# Mutating an antibody Fv against Enterocin A Immunity

The target is Enterocin A Immunity: MSAKNKLKIDEQKVLNDIYDLVLDPNTLEQERNVLLSCKNSIEKGGNLFFCIRQLQKDLRPFAIKLELSTKVSKYYVEISNYKTFDRRFSIGFFW

The starting Fv, numbered sequentially along each chain: VH: EVQLVESGGGLVQPGGSLRLSCAASGFSLNIFYIHWVRQAPGKGLEWVASIVPLLGSTSYADSVKGRFTISADTSKNTAYLQMNSLRAEDTAVYYCARNPNGDDFGDDDAYRYYWGQGTLVTVSS VL: DIQMTQSPSSLSASVGDRVTITCRASQSIDDEDLAWYQQKPGKAPKLLIYSADDLVSGVPSRFSGSRSGTDFTLTISSLQPEDFATYYCQQDEYYDVWTFGQGTKVELK

The predicted pose of the binder on its target:
Amino acid sequence: MSAKNKLKIDEQKVLNDIYDLVLDPNTLEQERNVLLSCKNSIEKGGNLFFCIRQLQKDLRPFAIKLELSTKVSKYYVEISNYKTFDRRFSIGFFW
Amino acid sequence: EVQLVESGGGLVQPGGSLRLSCAASGFSLNIFYIHWVRQAPGKGLEWVASIVPLLGSTSYADSVKGRFTISADTSKNTAYLQMNSLRAEDTAVYYCARNPNGDDFGDDDAYRYYWGQGTLVTVSS
Amino acid sequence: DIQMTQSPSSLSASVGDRVTITCRASQSIDDEDLAWYQQKPGKAPKLLIYSADDLVSGVPSRFSGSRSGTDFTLTISSLQPEDFATYYCQQDEYYDVWTFGQGTKVELK
């Protein structure tokens, strides 16, 4: 059970989670925009891990300031707790 | 540089109260799980409590439930442990520590647990 | 709650010896949830290994981790004088709660 197995997060689960957040009436407009951007990137064949890290990067300023909606806050914590990283993806992370 | 600095330890009588602080620098405390872990003299490590300020959620070890309260002040980037109804068995060095967070892509520190230096609490008559 | 049973509680060894320390989880946990720490007197614990077998940058290669079922093992292939310390395993499968093994004190024979 190596770290590689944890880099293969379930794409369908991610798409379903994002879909549920986008449709939630309490999701803020700025959150919905970055969630949709992530979902679109995945659907166009983007690397799943990279797309999720970009979503995390896009939400991080709001998370730090405690400005995320409740469900998006929980999702931010969930995606931040993927403990295994492939260093090859770090080049694409922008803060 | 990521740092955690504990303070507030000291000598207190049984039944007394004490408040520990964990000042964070080099990162925003708001988006991490922050933990208190204690070590009685000559004993092993015992997890005590945790908070993630983003969610406002807390967890406690059974040994301290109802007596200890973990909290955070986001404006000061500081976590606290309020210890009430102190007992002799609460005598320990108290460490604060931080879970890893995946926001720091490709940095080995993203998988590190950071610990403070500890602050000594002595509960004695 | 998950319990971590660490063995042995202490051992005596000479410089150059191979040292093996085991933690058994009370239920199955993922590799990513298991860490190994070294602690010297008067110091905070220092992370050696994360995700069961990933060596922290700067930790000597004589340290390694492995897994067999619910048993996780820390190995020091050739003990050095600076390795006399107490070692702990730790799990955090639920990120809000940590569980430590009881510790293993490695002493000079």

None of these binders has been made or assayed, so all structures and outcomes are predictions.

## Trial 1: heavy-chain D103Y

Problem: Heavy-chain D103, in CDR-H3, forms a salt bridge with target R60 and hydrogen bonds with target Q56 and Y76. Does D103Y leave the Fv binding better or worse than the starting design?

Solution: Worse, by prediction, so the starting sequence remains the working design. The variant cannot be placed reliably on the target, leaving its contacts unknown. A bulky, neutral tyrosine probably cannot replace the charge pairing with R60.

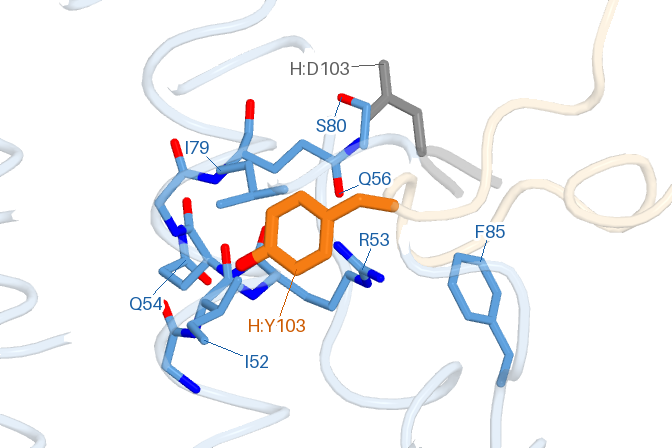
Heavy-chain D103Y laid onto the earlier pose, with the old side chain gray, the new one orange and target residues, including R53, Q56 and S80, blue. These views use one predicted model apiece and draw its polar contacts as dashes; the description keeps to bonds found in a majority of the models.

## Trial 2: light-chain Y95F

Problem: Light-chain Y95, in CDR-L3, rests against target N81 and K83 and hydrogen-bonds to the N81 backbone. Does Y95F compromise binding?

Solution: No, predicted binding is intact, though with no gain the mutation is not kept. Phenylalanine preserves the packing but loses the hydrogen bond, suggesting that the hydroxyl is dispensable. The bond from heavy-chain D103 to target Q56 also disappears.

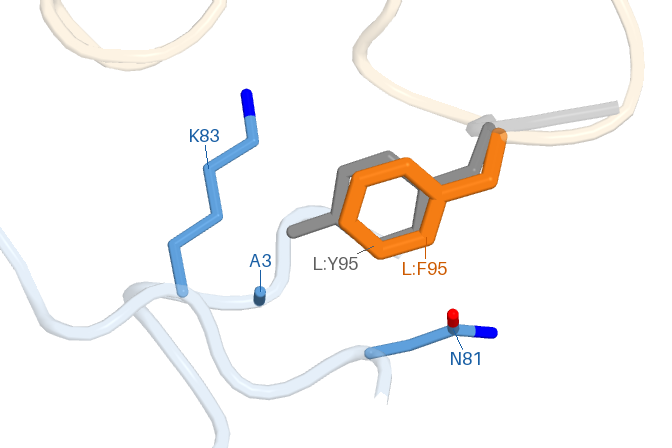
Light-chain Y95F beside target N81 and K83, with the old binder laid onto the new pose.

## Trial 3: heavy-chain N30R

Problem: Heavy-chain N30, in CDR-H1, hydrogen-bonds to the backbone of target I64 and touches target L66. Should the N30R variant bind worse than the working design?

Solution: Yes, it is predicted to bind far worse, and N30 stays. No dependable bound arrangement emerges. A short amide suits a close approach to the target backbone, where a long, charged arginine probably fits poorly.

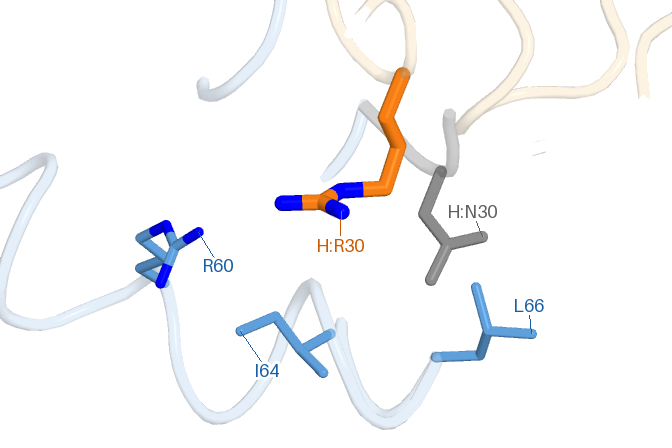
Heavy-chain N30R with target R60, I64 and L66.

## Trial 4: heavy-chain A110V

Problem: Heavy-chain A110, in CDR-H3, has no consistent contact with the target. What is the verdict on A110V?

Solution: Neutral, with predicted binding unchanged, so alanine stays. Valine only grazes target R87, and its extra methyl groups probably bury too little surface to matter.

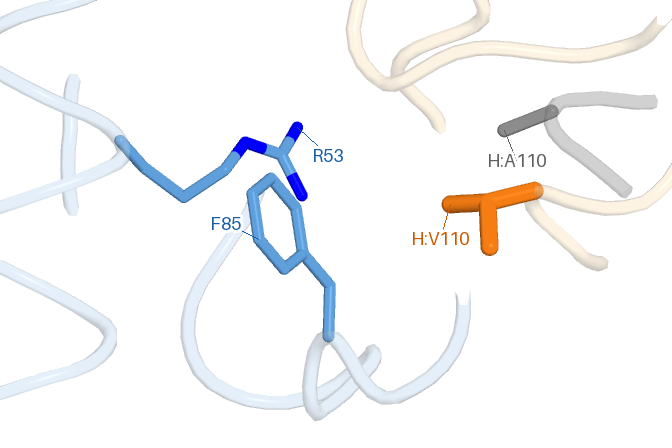
Heavy-chain A110V near target R53 and F85.

## Trial 5: heavy-chain N101T

Problem: Heavy-chain N101, in CDR-H3, hydrogen-bonds to target Q56. Is binding better or worse with N101T?

Solution: Computed binding is worse, and the mutation is dropped. The variant's placement is too uncertain to show contacts. Threonine is also polar, but it is shorter and branches near the backbone, so it may fail to reach Q56 or may distort the loop.

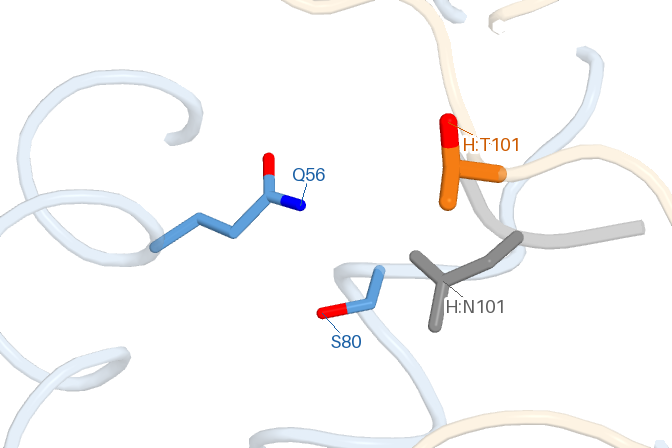
Heavy-chain N101T with target Q56 and S80.

## Trial 6: heavy-chain I31V

Problem: Heavy-chain I31, in CDR-H1, nestles against target A63, I64 and Y76. Does I31V compromise binding?

Solution: Yes, modelled binding is compromised, so isoleucine stays. Valine retains only the Y76 contact. The pose shifts, light-chain Y94 meets target A3, and heavy-chain D103 loses its bond to target Q56. Isoleucine's extra carbon likely helps to cover this hydrophobic patch.

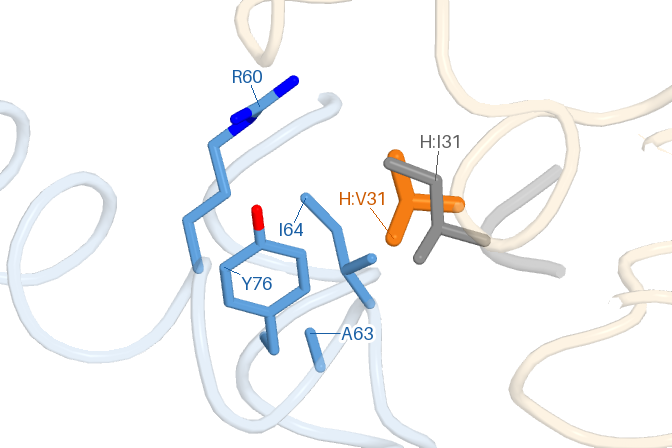
Heavy-chain I31V with target A63, I64 and Y76.

## Trial 7: heavy-chain Y111H

Problem: Heavy-chain Y111, in CDR-H3, lies along target K83, T84 and F85 and hydrogen-bonds to their backbone. Should we expect Y111H to bind worse than the working design?

Solution: No, expected binding is about the same, and tyrosine stays. In a shifted pose, histidine touches target D86 and R87 and bonds to the R87 backbone, while light-chain Y95 loses its bond to target N81. The new contacts may roughly offset the lost ones.

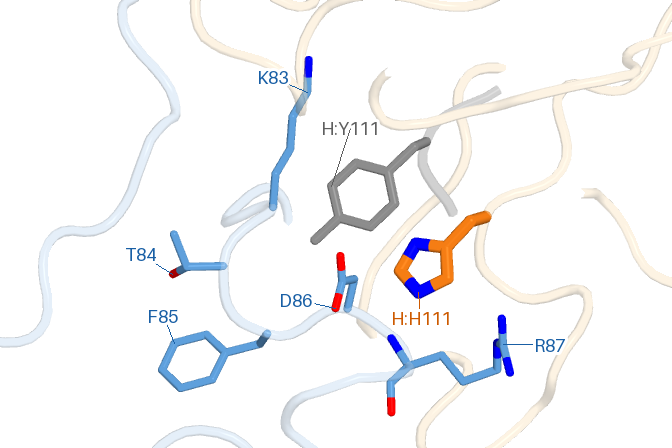
Heavy-chain Y111H along target K83 through R87.

## Trial 8: heavy-chain F32Y

Problem: Heavy-chain F32, in CDR-H1, makes no lasting contact with the target. What is the verdict on F32Y?

Solution: Favourable: predicted binding improves, and F32Y enters the working design. Tyrosine makes no lasting contact either, and heavy-chain D103 loses its hydrogen bond to target Q56. The contacts do not explain the gain.

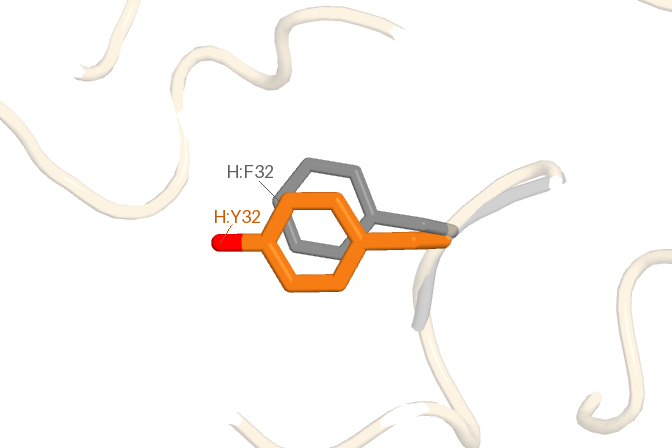
Heavy-chain F32Y, with no target residue near enough to draw.

## Trial 9: heavy-chain F105L

Problem: Heavy-chain F105, in CDR-H3, touches target R53 and S90 in the starting design but has no stable partner in the working design. With F105L, does the Fv hold the target more or less tightly?

Solution: Neither; computed binding looks about equal, and phenylalanine stays. Leucine settles against target F49 and R53, while heavy-chain Y111 loses its hydrogen bond to the backbone of target K83. These changes may cancel out.

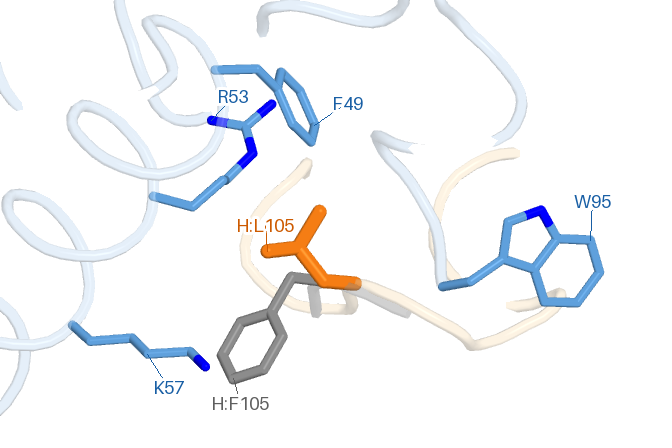
Heavy-chain F105L with target F49, R53 and K57.

## Trial 10: heavy-chain D104L

Problem: Heavy-chain D104, in CDR-H3, does not consistently reach the target. Does D104L compromise binding?

Solution: No, binding is predicted to hold level, and the working design is unchanged. Leucine leans on target R53 as the pose shifts, and heavy-chain Y111 again loses its bond to target K83. Unlike its neighbour D103, this aspartate seems replaceable.

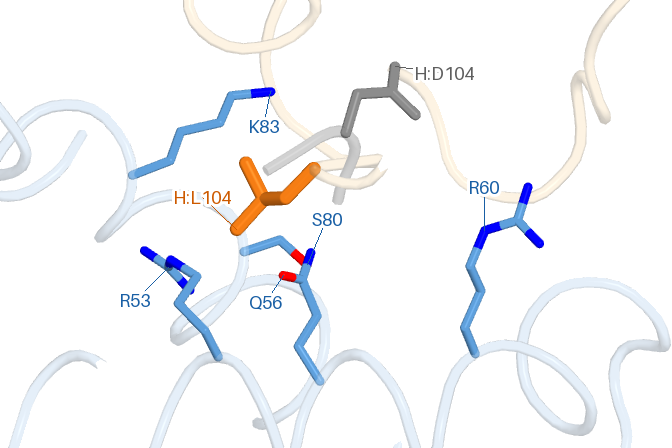
Heavy-chain D104L with target R53, Q56 and R60.

## Trial 11: light-chain Y94D

Problem: Light-chain Y94, in CDR-L3, has no regular partner on the target. Should the Y94D variant bind worse than the working design?

Solution: No, it is predicted to bind better, and Y94D is carried forward alongside heavy-chain F32Y. The pose shifts, and aspartate brushes target S2, K4 and K6. Heavy-chain Y111 loses its bond to target K83, and light-chain E32 loses contact with target T84. Attraction to the target's N-terminal lysines may help, although such faint contacts leave that explanation tentative.

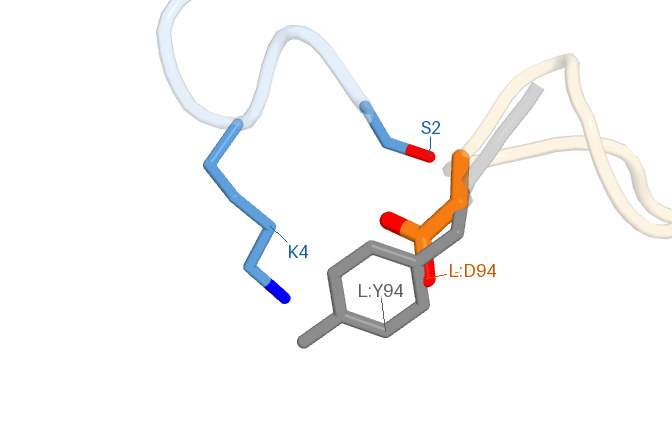
Light-chain Y94D near target S2 and K4.

## Trial 12: heavy-chain D104W

Problem: Heavy-chain D104 now sits just within reach of target R53 and K57. What is the verdict on D104W?

Solution: Neutral; modelled binding is essentially unchanged, so aspartate stays. Tryptophan spreads across target R53, F85, F89 and S90 in a shifted pose, and heavy-chain F105 gains contact with target K57. Since neither leucine nor tryptophan helps, extra packing here seems to bring little net benefit.

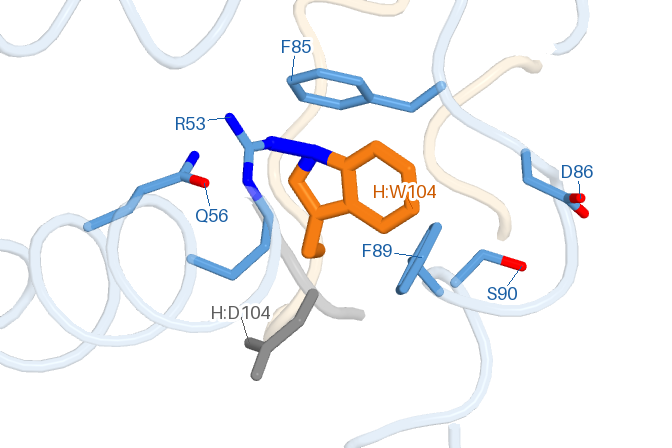
Heavy-chain D104W with target R53, F85, F89 and S90, the old binder laid onto the new pose.

## Trial 13: light-chain D54F

Problem: Light-chain D54, in CDR-L2, makes no persistent target contact. Does D54F leave the Fv a better or a worse binder than the working design?

Solution: Neither; predicted binding is about equal, and the mutation is set aside. Phenylalanine lies against target R87, and heavy-chain D103 gains packing with target Q56. Aromatic rings can pair well with arginine, but this contact may be too peripheral to help.

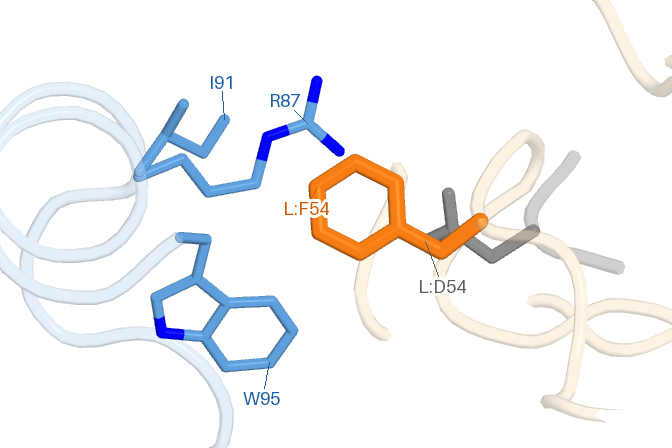
Light-chain D54F with target R87, I91 and W95.

## Trial 14: light-chain D92P

Problem: Light-chain D92, in CDR-L3, forms a salt bridge with target K83, and its backbone hydrogen-bonds to target K6. Does D92P compromise binding?

Solution: No, computed binding is intact but no better, so aspartate stays. The pose shifts, and proline holds no stable target contact. Light-chain D33, which also pairs with K83 in the starting design, may make the lost salt bridge redundant.

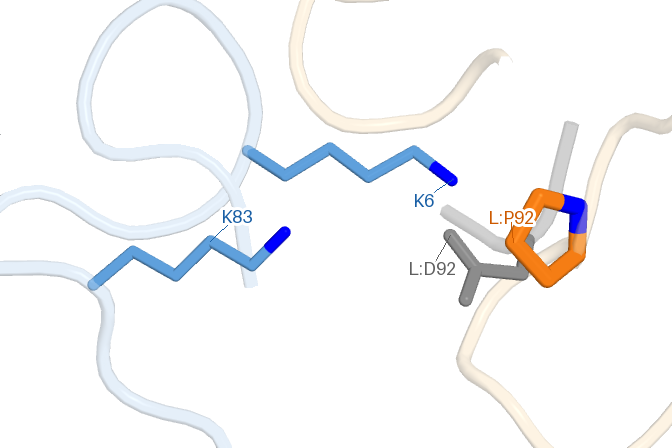
Light-chain D92P with target K6 and K83.

## Trial 15: light-chain D30G

Problem: Light-chain D30, in CDR-L1, touches target L7. Should D30G bind worse than the working design?

Solution: No, it is expected to bind about the same, and it is not adopted. Glycine gives up the L7 contact, while the heavy-chain G102 backbone bonds to target R53 and heavy-chain F105 meets target K57. A charged aspartate against a nonpolar leucine probably contributes little to begin with.

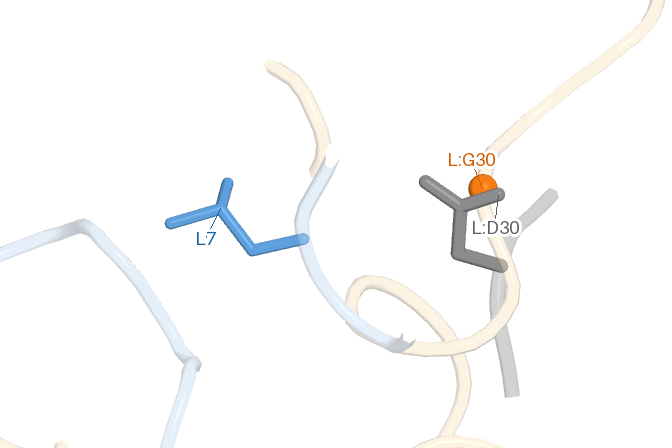
Light-chain D30G beside target L7.

## Trial 16: light-chain Y95P

Problem: Light-chain Y95 now rests against target K6, N81 and K83 and hydrogen-bonds to the N81 backbone. What is the verdict on Y95P?

Solution: Favourable, with stronger predicted binding, so Y95P joins the working design. The pose shifts and proline touches only N81, so the contacts alone do not explain the improvement. Because phenylalanine here is neutral in an earlier design, losing the hydroxyl is an unlikely cause. Proline restricts the backbone and may hold CDR-L3 in a more suitable shape.

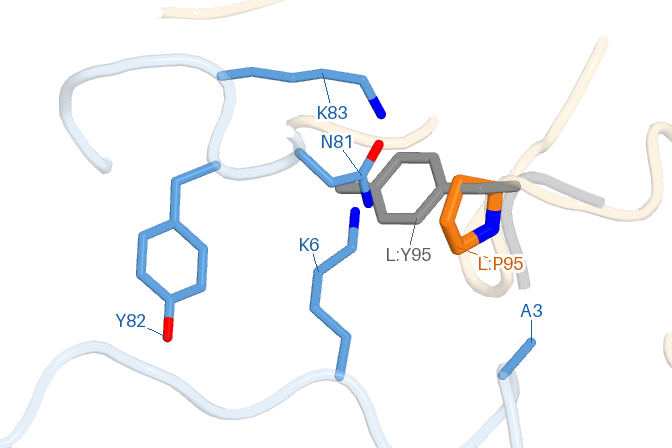
Light-chain Y95P with target K6, N81 and K83.

## Trial 17: light-chain D54E

Problem: Light-chain D54 now forms a salt bridge with target R87. Does the D54E variant bind the target better or worse than the working design?

Solution: Neither; modelled binding looks about equal, and aspartate stays. The longer glutamate pairs with target K4, while heavy-chain D108 takes over the salt bridge with R87. The charges appear to trade partners without a net gain.

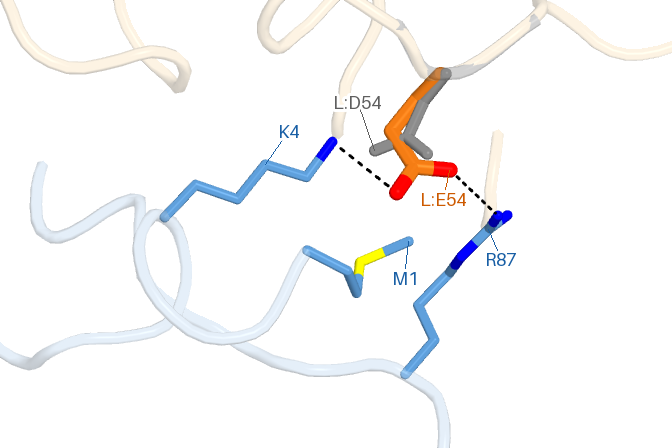
Light-chain D54E with target K4 and R87, the old binder laid onto the new pose.

## What the target wants from a binder

The best design overall carries heavy-chain F32Y with light-chain Y94D and Y95P. It is predicted to bind far better than the starting design, and its interface is modelled with confidence.

Its sequence is: VH: EVQLVESGGGLVQPGGSLRLSCAASGFSLNIYYIHWVRQAPGKGLEWVASIVPLLGSTSYADSVKGRFTISADTSKNTAYLQMNSLRAEDTAVYYCARNPNGDDFGDDDAYRYYWGQGTLVTVSS VL: DIQMTQSPSSLSASVGDRVTITCRASQSIDDEDLAWYQQKPGKAPKLLIYSADDLVSGVPSRFSGSRSGTDFTLTISSLQPEDFATYYCQQDEDPDVWTFGQGTKVELK

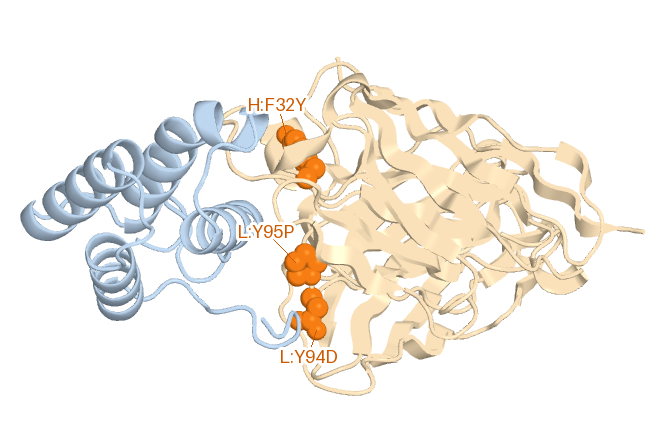
The final complex, with the target pale blue, the binder pale orange and the mutated side chains as orange spheres.

The predictions favour hydrophobic cover for the target patch formed by A63, I64, L66, Y76 and V77. Heavy-chain I31 is preferred there over the smaller valine. Heavy-chain S28, Y33, L54, L55 and T74 also touch this patch, although no trial tests them.

They also favour compact polar side chains nearby: heavy-chain N30 for the backbone of target I64, heavy-chain N101 for target Q56, and acidic heavy-chain D103 for target R60. The heavy-chain mutations to avoid are I31V, N101T, D103Y and especially N30R. At heavy-chain position 32, tyrosine is preferred to phenylalanine for reasons the contacts do not reveal.

On the light chain, the predictions favour aspartate at 94, near the target's lysine-rich N-terminus, and proline at 95, against target N81. Light-chain D33 and D92 pair with target K83, and light-chain D54 with target R87, although D92 and D54 tolerate the replacements tried.

Finally, added hydrophobic contact at heavy-chain 104 or 110, or at light-chain 54, brings no predicted gain. The predictions instead favour preserving the close fit of heavy-chain N30, I31, N101 and D103 while adjusting the charge and shape of CDR-L3.